# Mutations at the interface of a nanobody and an XRE family regulator

The target was an XRE family transcriptional regulator from Capnocytophaga.

Target sequence: MIQAHTIQVNLKPEIIAQIDDTAIAHLHIKTSENTSTLKKWMRYGSEKLTHYSFLIALSEVFSLPVEELVEVHRS

Starting nanobody binder, numbered sequentially along the chain: EVQLVESGGGLVQPGGSLTLSCAASGFTVSSYLMAWYRQAPGKKRELVAGINTDGSPRYADSVKGRFTISRDNAKNSVYLQMNSLRAEDTAVYYCAAFRYARSRSERRLEYWGQGTLVTVSS

This is the structural model for those sequences.
Amino acid sequence: MIQAHTIQVNLKPEIIAQIDDTAIAHLHIKTSENTSTLKKWMRYGSEKLTHYSFLIALSEVFSLPVEELVEVHRS
Amino acid sequence: EVQLVESGGGLVQPGGSLTLSCAASGFTVSSYLMAWYRQAPGKKRELVAGINTDGSPRYADSVKGRFTISRDNAKNSVYLQMNSLRAEDTAVYYCAAFRYARSRSERRLEYWGQGTLVTVSS
């Protein structure tokens, strides 16, 4: 068993700030998630925002590599 | 000066076809997320199709299989081929370009054309 550290992966604040209605429309097309679902993820948070498949979709919409979307915290 | 100019709209019968064009100037289309939106009377503007910087296309479910987005880098243009047109496709179609900020030192960029009307009527 790899020793578990608390690893937290979050979207960077400047990335979150750019996820407006326009970005959500493109994410809806890319992920097939309803826009209402995506808006709930943004408003209330969701573990799904850092699932790899969502990060790949966001990477493609923003044309940024995944490592530029997130910050990683180890404790 | 950034400019997006749509063309190719018109009146067409149901089941017909049209090709919309979007000529861009002031930026390179391959560096932007390019998209087609449409707005029918009394409705919100909706995303129809997008093409990523890597050339990968995506479509709204309502047009999948009937519409094709494409990009010609040499002409700095984006196209929307619309086949099997239906009355519900009647709308003003807009070309749009998006570039998201890569860092805190960049600004998000968003450009829109003035639109071209597509009317599907028998």

All structures and binding effects described here were computed, and none was measured.

## The CDR loops and the target helix around His26

With p.Asn52Arg, p.Phe98Met, p.Arg102Glu and p.Arg108Glu, the binder was predicted to hold the target far less firmly than the starting design, which remained the template. No reliable pose emerged. Binder Arg102 and Arg108 had formed salt bridges with target Glu68 and Asp20, so reversing their charges probably turned attraction into repulsion. Replacing binder Phe98, which had rested against target Thr22, may also have contributed.

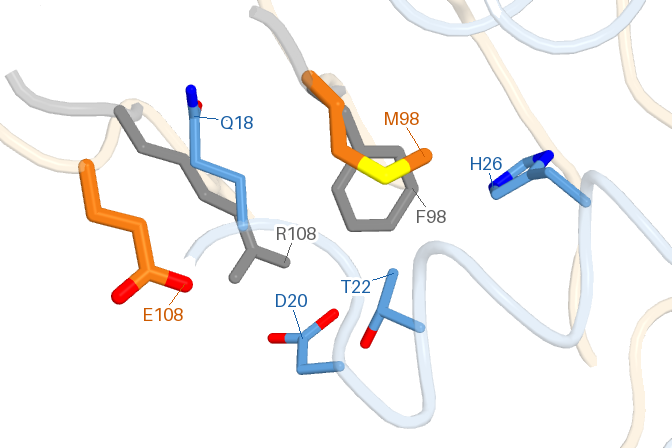
Mutations p.Arg108Glu and p.Phe98Met are laid onto the template's pose, with old side chains gray, new ones orange, and target Gln18, Asp20, Thr22 and His26 blue. Throughout, dashed lines are the polar contacts of just the one model drawn; the discussion ignores those that don't recur across predictions.

The p.Leu33Phe, p.Ser56Lys form of the binder was predicted to grip the target more tightly and became the template. In CDR1, Phe33 lay against target His26 as leucine had, perhaps offering the histidine ring a broader surface. Binder Lys56 made no stable contact, while Asn52 gained hydrogen bonds to the backbone of target Glu60 and Val61. Neither mutation could be credited alone.

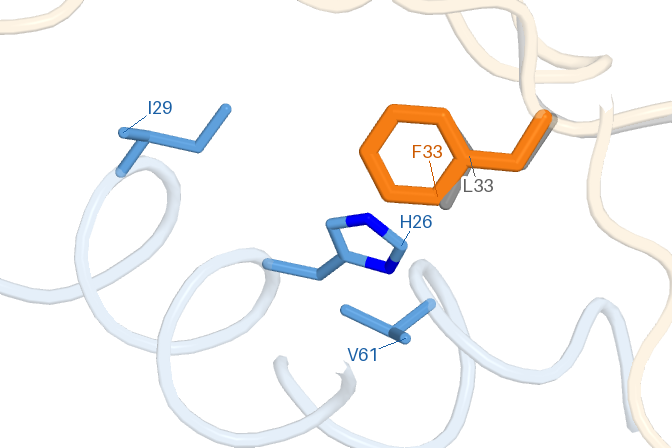
Mutation p.Leu33Phe is shown with target His26, Ile29 and Val61.

Predicted affinity following p.Asp54Gly and p.Arg108Glu turned out far lower, and the mutant could not be placed with confidence. Binder Asp54 had merely sat near the like charge of target Glu60. Arg108 in CDR3, however, had paired with target Asp20, touched Thr22 and hydrogen-bonded to the Gln18 backbone, making its charge reversal the likelier cause.

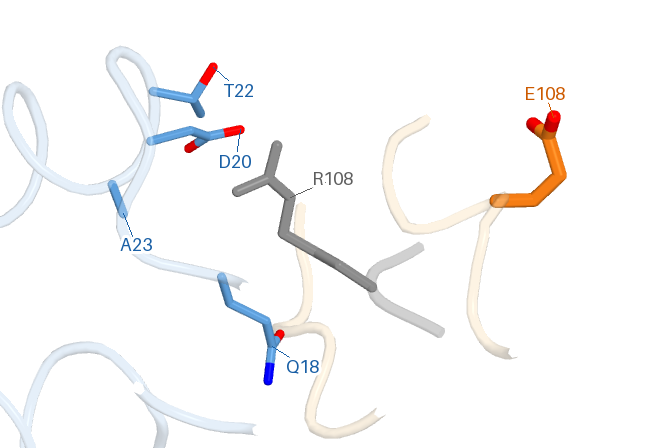
Mutation p.Arg108Glu is overlaid on the template's pose beside target Gln18, Asp20, Thr22 and Ala23.

In this model, p.Thr53Leu and p.Phe98Gln appeared to leave the binder much worse at binding the target, with no dependable pose. Leucine lacks the hydroxyl of binder Thr53, which had hydrogen-bonded to target Ser63. Glutamine lacks the ring of binder Phe98, which had covered target Thr22 and His26. Either loss could have mattered.

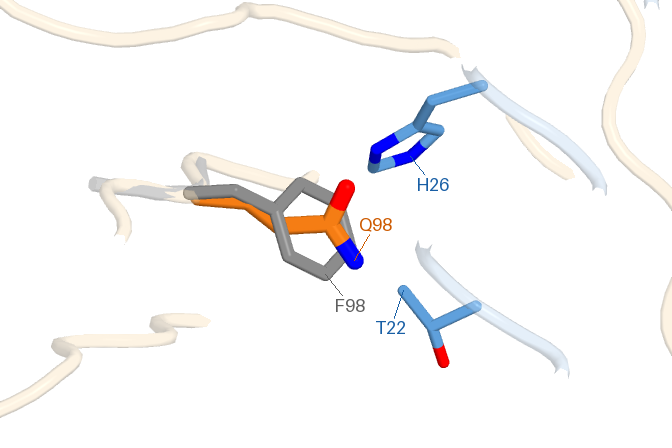
Mutation p.Phe98Gln is superimposed on the template's pose near target Thr22 and His26.

With p.Asn52Ser, p.Asp54Glu, p.Tyr100Ser and p.Ala101Leu, the binder was expected to hold the target far less firmly, and its placement was uncertain. Tyr100 in CDR3 had contacted target Gln18, Ala23, Val61 and Phe62 and hydrogen-bonded to His26. Serine is too small to fill that largely nonpolar site, a plausible explanation, although the accompanying mutations may have shared in the loss.

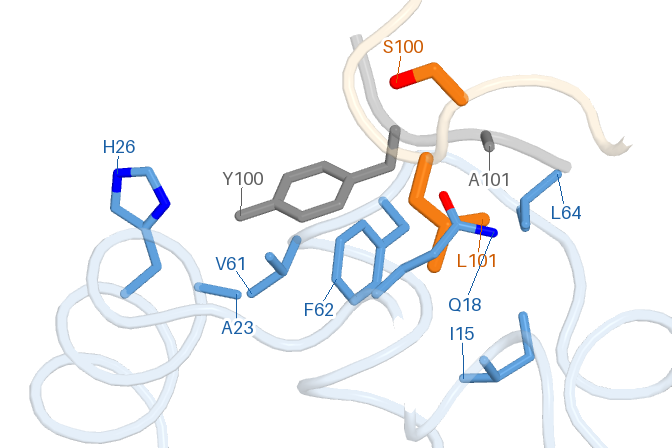
Mutations p.Tyr100Ser and p.Ala101Leu appear among target residues including Gln18, Ala23, His26, Val61 and Phe62.

## CDR2 opposite target Lys30 and Glu60

The p.Asn52Thr, p.Arg58Asn form gripped the target far less tightly in the prediction. Binder Thr52 gave up the hydrogen bonds to the backbone of target Glu60 and Val61 and only grazed His26. Binder Asn58 hydrogen-bonded to target His26, whereas arginine had lain along Ile29 and Lys30. CDR2 seemed to have shifted without gaining enough in return.

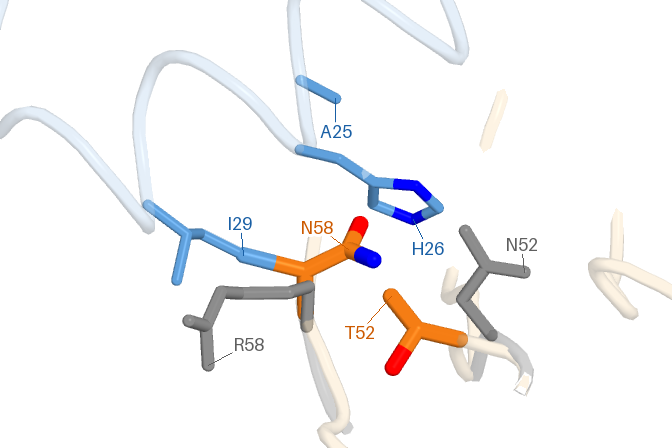
Mutations p.Arg58Asn and p.Asn52Thr are shown with target Ala25, His26 and Ile29, the old binder laid onto the new pose.

Computed affinity following p.Asn52Asp and p.Arg58Gly turned out higher, and this mutant became the template. Binder Asp52 traded the backbone hydrogen bonds for a salt bridge with target Lys30, despite lying near acidic Glu60. Gly58 removed a positive binder charge from beside that same lysine. Binder Lys56 now paired with target Glu60 and made a backbone hydrogen bond with Lys30. Together, the mutations probably improved the match of charges.

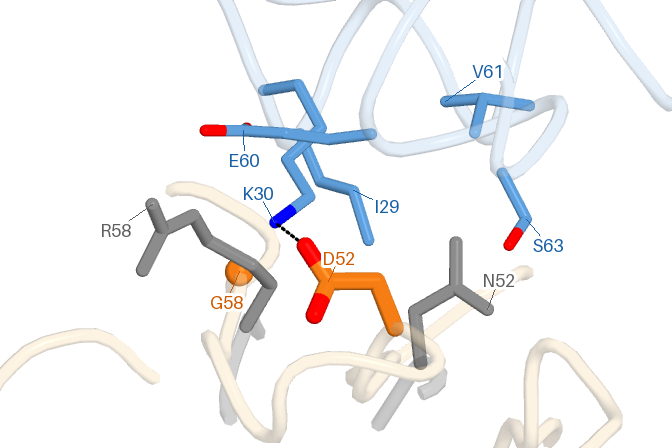
Mutations p.Asn52Asp and p.Arg58Gly are shown with target Ile29, Lys30, Glu60, Val61 and Ser63.

In this model, p.Thr53Ile, p.Asp54Tyr, p.Arg104Val and p.Arg107Lys appeared to leave the binder better at binding the target, and all were carried into the template. Binder Ile53 replaced a hydrogen bond to target Ser63 with packing, and Tyr54 reached target Glu60, where aspartate had made no lasting contact. In CDR3, Val104 still touched target Glu14 but lost the salt bridge, while binder position 107 stayed unengaged. Added packing may have outweighed the polar losses, though no single mutation was isolated.

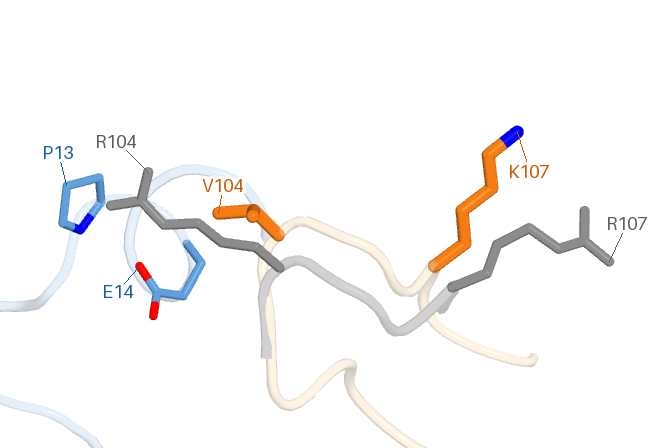
Mutations p.Arg104Val and p.Arg107Lys appear with target Pro13 and Glu14.

With p.Asp52Gly and p.Ser103Arg, the binder was predicted to hold the target about as firmly, so the template stood. The salt bridges from binder Asp52 to target Lys30 and from binder Lys56 to target Glu60 disappeared. New contacts may have compensated: binder Gly52 made a backbone hydrogen bond with target Glu60, and binder Tyr54 and Phe33 reached target Ser59 and Lys30, respectively. Binder position 103 only brushed target Glu14 in either form.

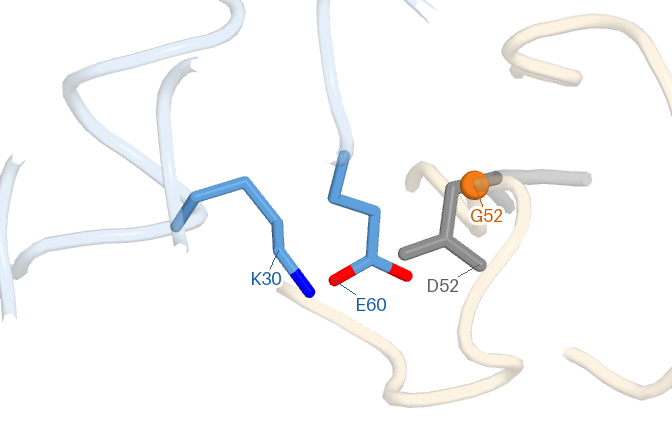
Mutation p.Asp52Gly is shown beside target Lys30 and Glu60.

The p.Gly58Asp, p.Ala101Gly form was modelled as gripping the target about as tightly and was not retained. Binder Asp58 touched target Ile29 and formed a salt bridge with Lys30. In a possible trade-off, binder Lys56 lost its backbone hydrogen bond with that lysine and sat near its like charge. Binder Gly101 kept the backbone hydrogen bond to target Gln18, which requires no binder side chain.

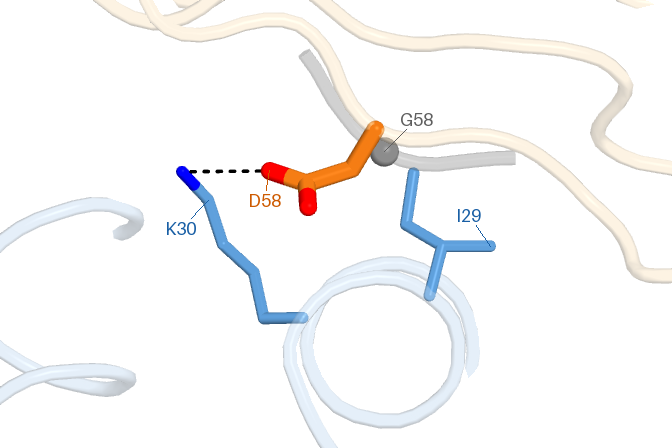
Mutation p.Gly58Asp is shown beside target Ile29 and Lys30.

## The aromatic residues and the CDR3 edge

Predicted affinity following p.Phe33Gln, p.Tyr59Ala, p.Ala101Thr and p.Arg102Leu turned out lower. Binder Gln33 hydrogen-bonded to target His26 but lacked the ring's contact with Val61, and binder Tyr100 lost its hold on that histidine. Contacts at binder positions 59 and 101 were preserved, and Leu102 touched target Ile15 as well as Leu64. Disturbed packing around target His26 was therefore a likely contributor.

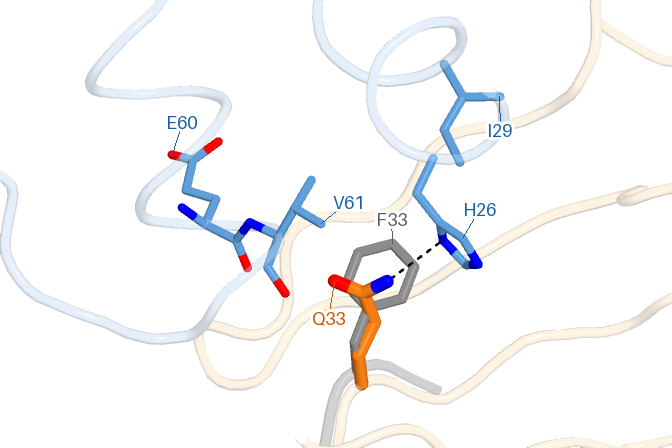
Mutation p.Phe33Gln appears with target His26, Ile29, Glu60 and Val61.

In this model, p.Gly50Tyr, p.Ile53Met, p.Gly58Glu and p.Tyr100Phe appeared to leave the binder far worse at binding the target. No trustworthy pose was available to explain why. Phenylalanine lacks the hydroxyl with which binder Tyr100 presumably bonded to target His26, and large side chains in place of the binder's glycines near target Ile29 could have caused crowding.

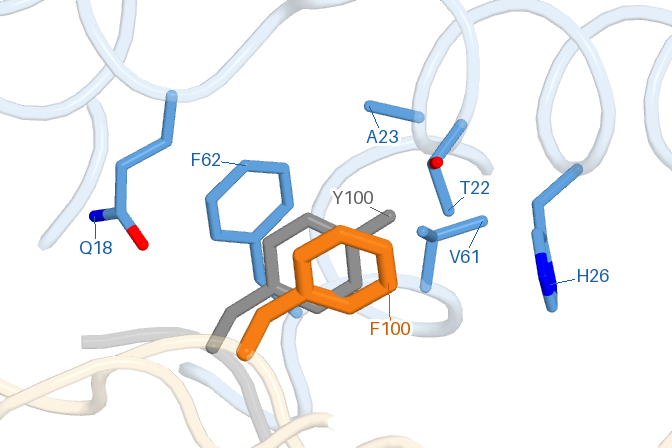
Mutation p.Tyr100Phe is shown among target Gln18, Thr22, Ala23, His26, Val61 and Phe62.

With p.Phe98His and p.Arg102Tyr, the binder was expected to hold the target less firmly. The smaller, more polar His98 still met target His26 but no longer reached Thr22, while binder Tyr102 kept the contact with target Leu64. Binder Val104 and Arg108 lost their packing against target Glu14 and Thr22, respectively, suggesting a looser fit along CDR3.

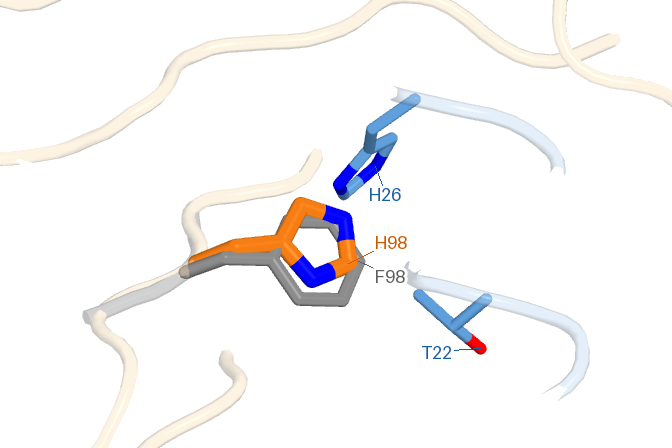
Mutation p.Phe98His is shown with target Thr22 and His26.

The p.Phe33Gln, p.Phe98His form was predicted to grip the target far less tightly. Binder Gln33 again bonded to target His26 and lost Val61, while binder His98 this time retained only target Thr22. Binder Tyr100 also disengaged from target His26, and binder Lys56 lost its backbone hydrogen bond with target Lys30. The phenylalanines thus seemed to support a shared aromatic seat for the histidine.

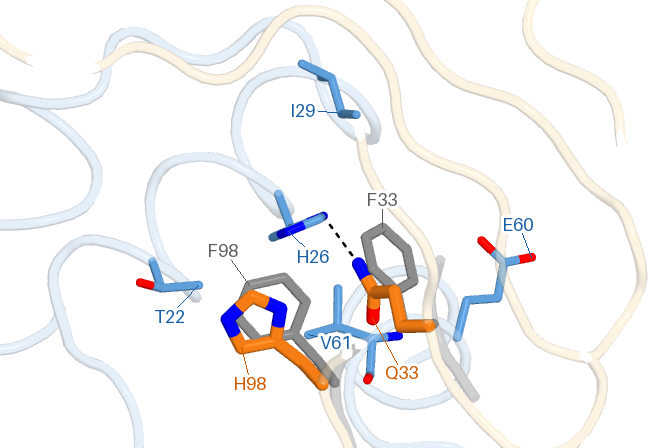
Mutations p.Phe33Gln and p.Phe98His appear with target Thr22, His26, Ile29, Glu60 and Val61.

Computed affinity following p.Ala101Ile and p.Val104Ile turned out essentially unchanged, and the template was kept. Binder Ile104 reached target Pro13 as well as Glu14. The backbone hydrogen bond to target Gln18 passed from binder position 101 to Ser103, and binder Arg102 paired with target Glu14 while approaching Lys12. This edge of CDR3 apparently could rearrange at little net cost.

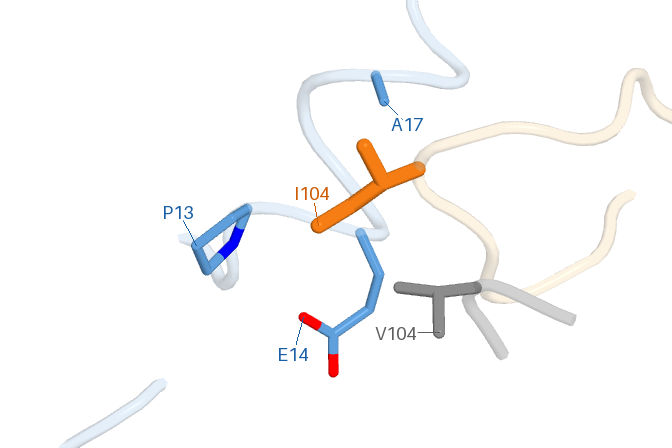
Mutation p.Val104Ile is shown with target Pro13, Glu14 and Ala17, the old binder laid onto the new pose.

In this model, p.Phe98Tyr and p.Arg102Glu appeared to leave the binder much worse at binding the target. The contacts did not explain this: binder Tyr98 still lay against target Thr22 and His26, and binder Glu102 against target Leu64. A poorly accommodated hydroxyl, or repulsion from target acids such as Glu14 and Glu68, remained possible causes.

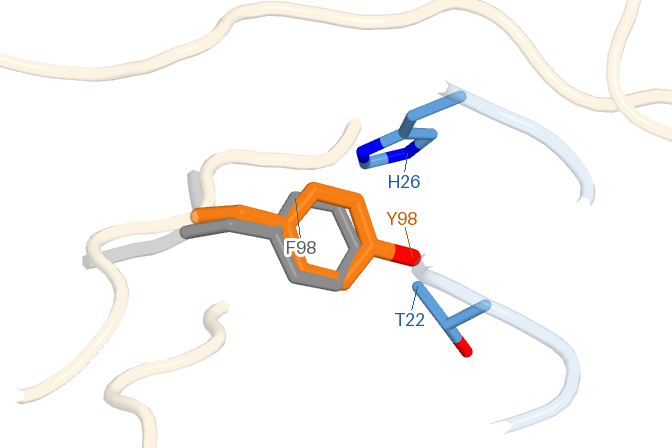
Mutation p.Phe98Tyr is shown beside target Thr22 and His26.

With p.Phe33Leu and p.Lys56Ser, which restored the starting residues, the binder was predicted to hold the target less firmly. Binder Ser56 lost the salt bridge with target Glu60 and the backbone hydrogen bond with Lys30. Leu33 still touched target His26 and Val61, but binder Phe98 and Tyr100 both lost contact with the histidine. Charge pairing and aromatic packing may both have suffered.

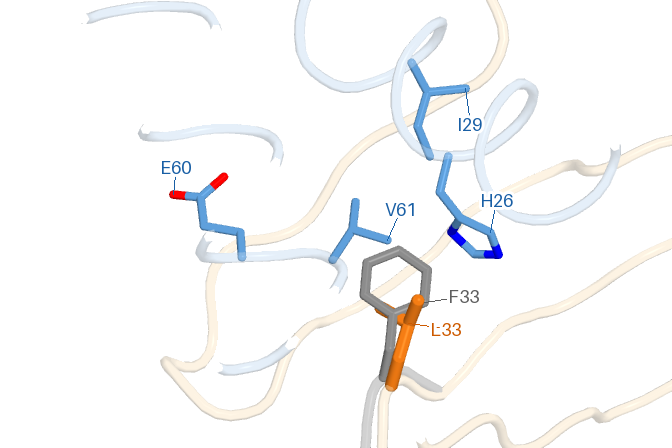
Mutation p.Phe33Leu appears with target His26, Ile29, Glu60 and Val61.

## The whole interface

The best design carried p.Leu33Phe, p.Asn52Asp, p.Thr53Ile, p.Asp54Tyr, p.Ser56Lys, p.Arg58Gly, p.Arg104Val and p.Arg107Lys. It was predicted to bind far better than the starting nanobody, and its interface was modelled with confidence.

Final sequence: EVQLVESGGGLVQPGGSLTLSCAASGFTVSSYFMAWYRQAPGKKRELVAGIDIYGKPGYADSVKGRFTISRDNAKNSVYLQMNSLRAEDTAVYYCAAFRYARSVSEKRLEYWGQGTLVTVSS

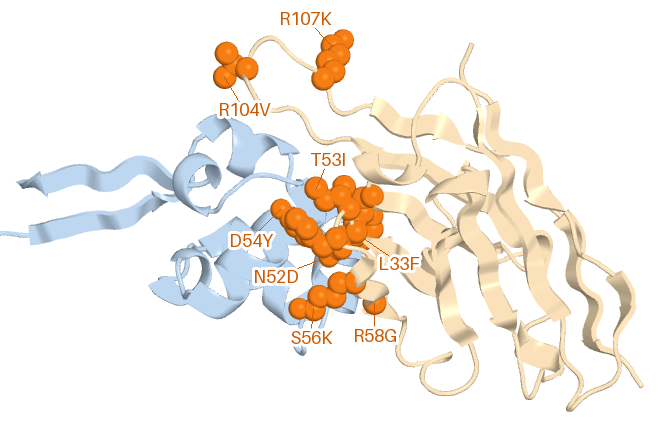
The final complex is shown with the target pale blue, the binder pale orange and the side chains that differ from the start as orange spheres.

The predictions favored an aromatic core around target His26, formed by binder Phe33, Phe98 and Tyr100 and supported by framework Tyr37 and Leu47, which were never varied. They also favored keeping the binder's positive Arg108 opposite target Asp20. In CDR2, the preferred arrangement set Asp52 against target Lys30 and binder Lys56 against target Glu60, with binder Ile53 and Tyr54 adding packing. Glycine was tolerated at binder position 52, glycine or aspartate at 58, glycine, alanine or isoleucine at 101, and valine or isoleucine at 104.

The predictions disfavored smaller or more polar replacements for the binder's core phenylalanines, any tested replacement of Tyr100, and glutamate at binder position 102 or 108. Because mutations were always combined, these preferences remained inferences. Overall, the favored binder enclosed target His26 with aromatic rings and met the target's Asp20, Lys30 and Glu60 with opposite charges.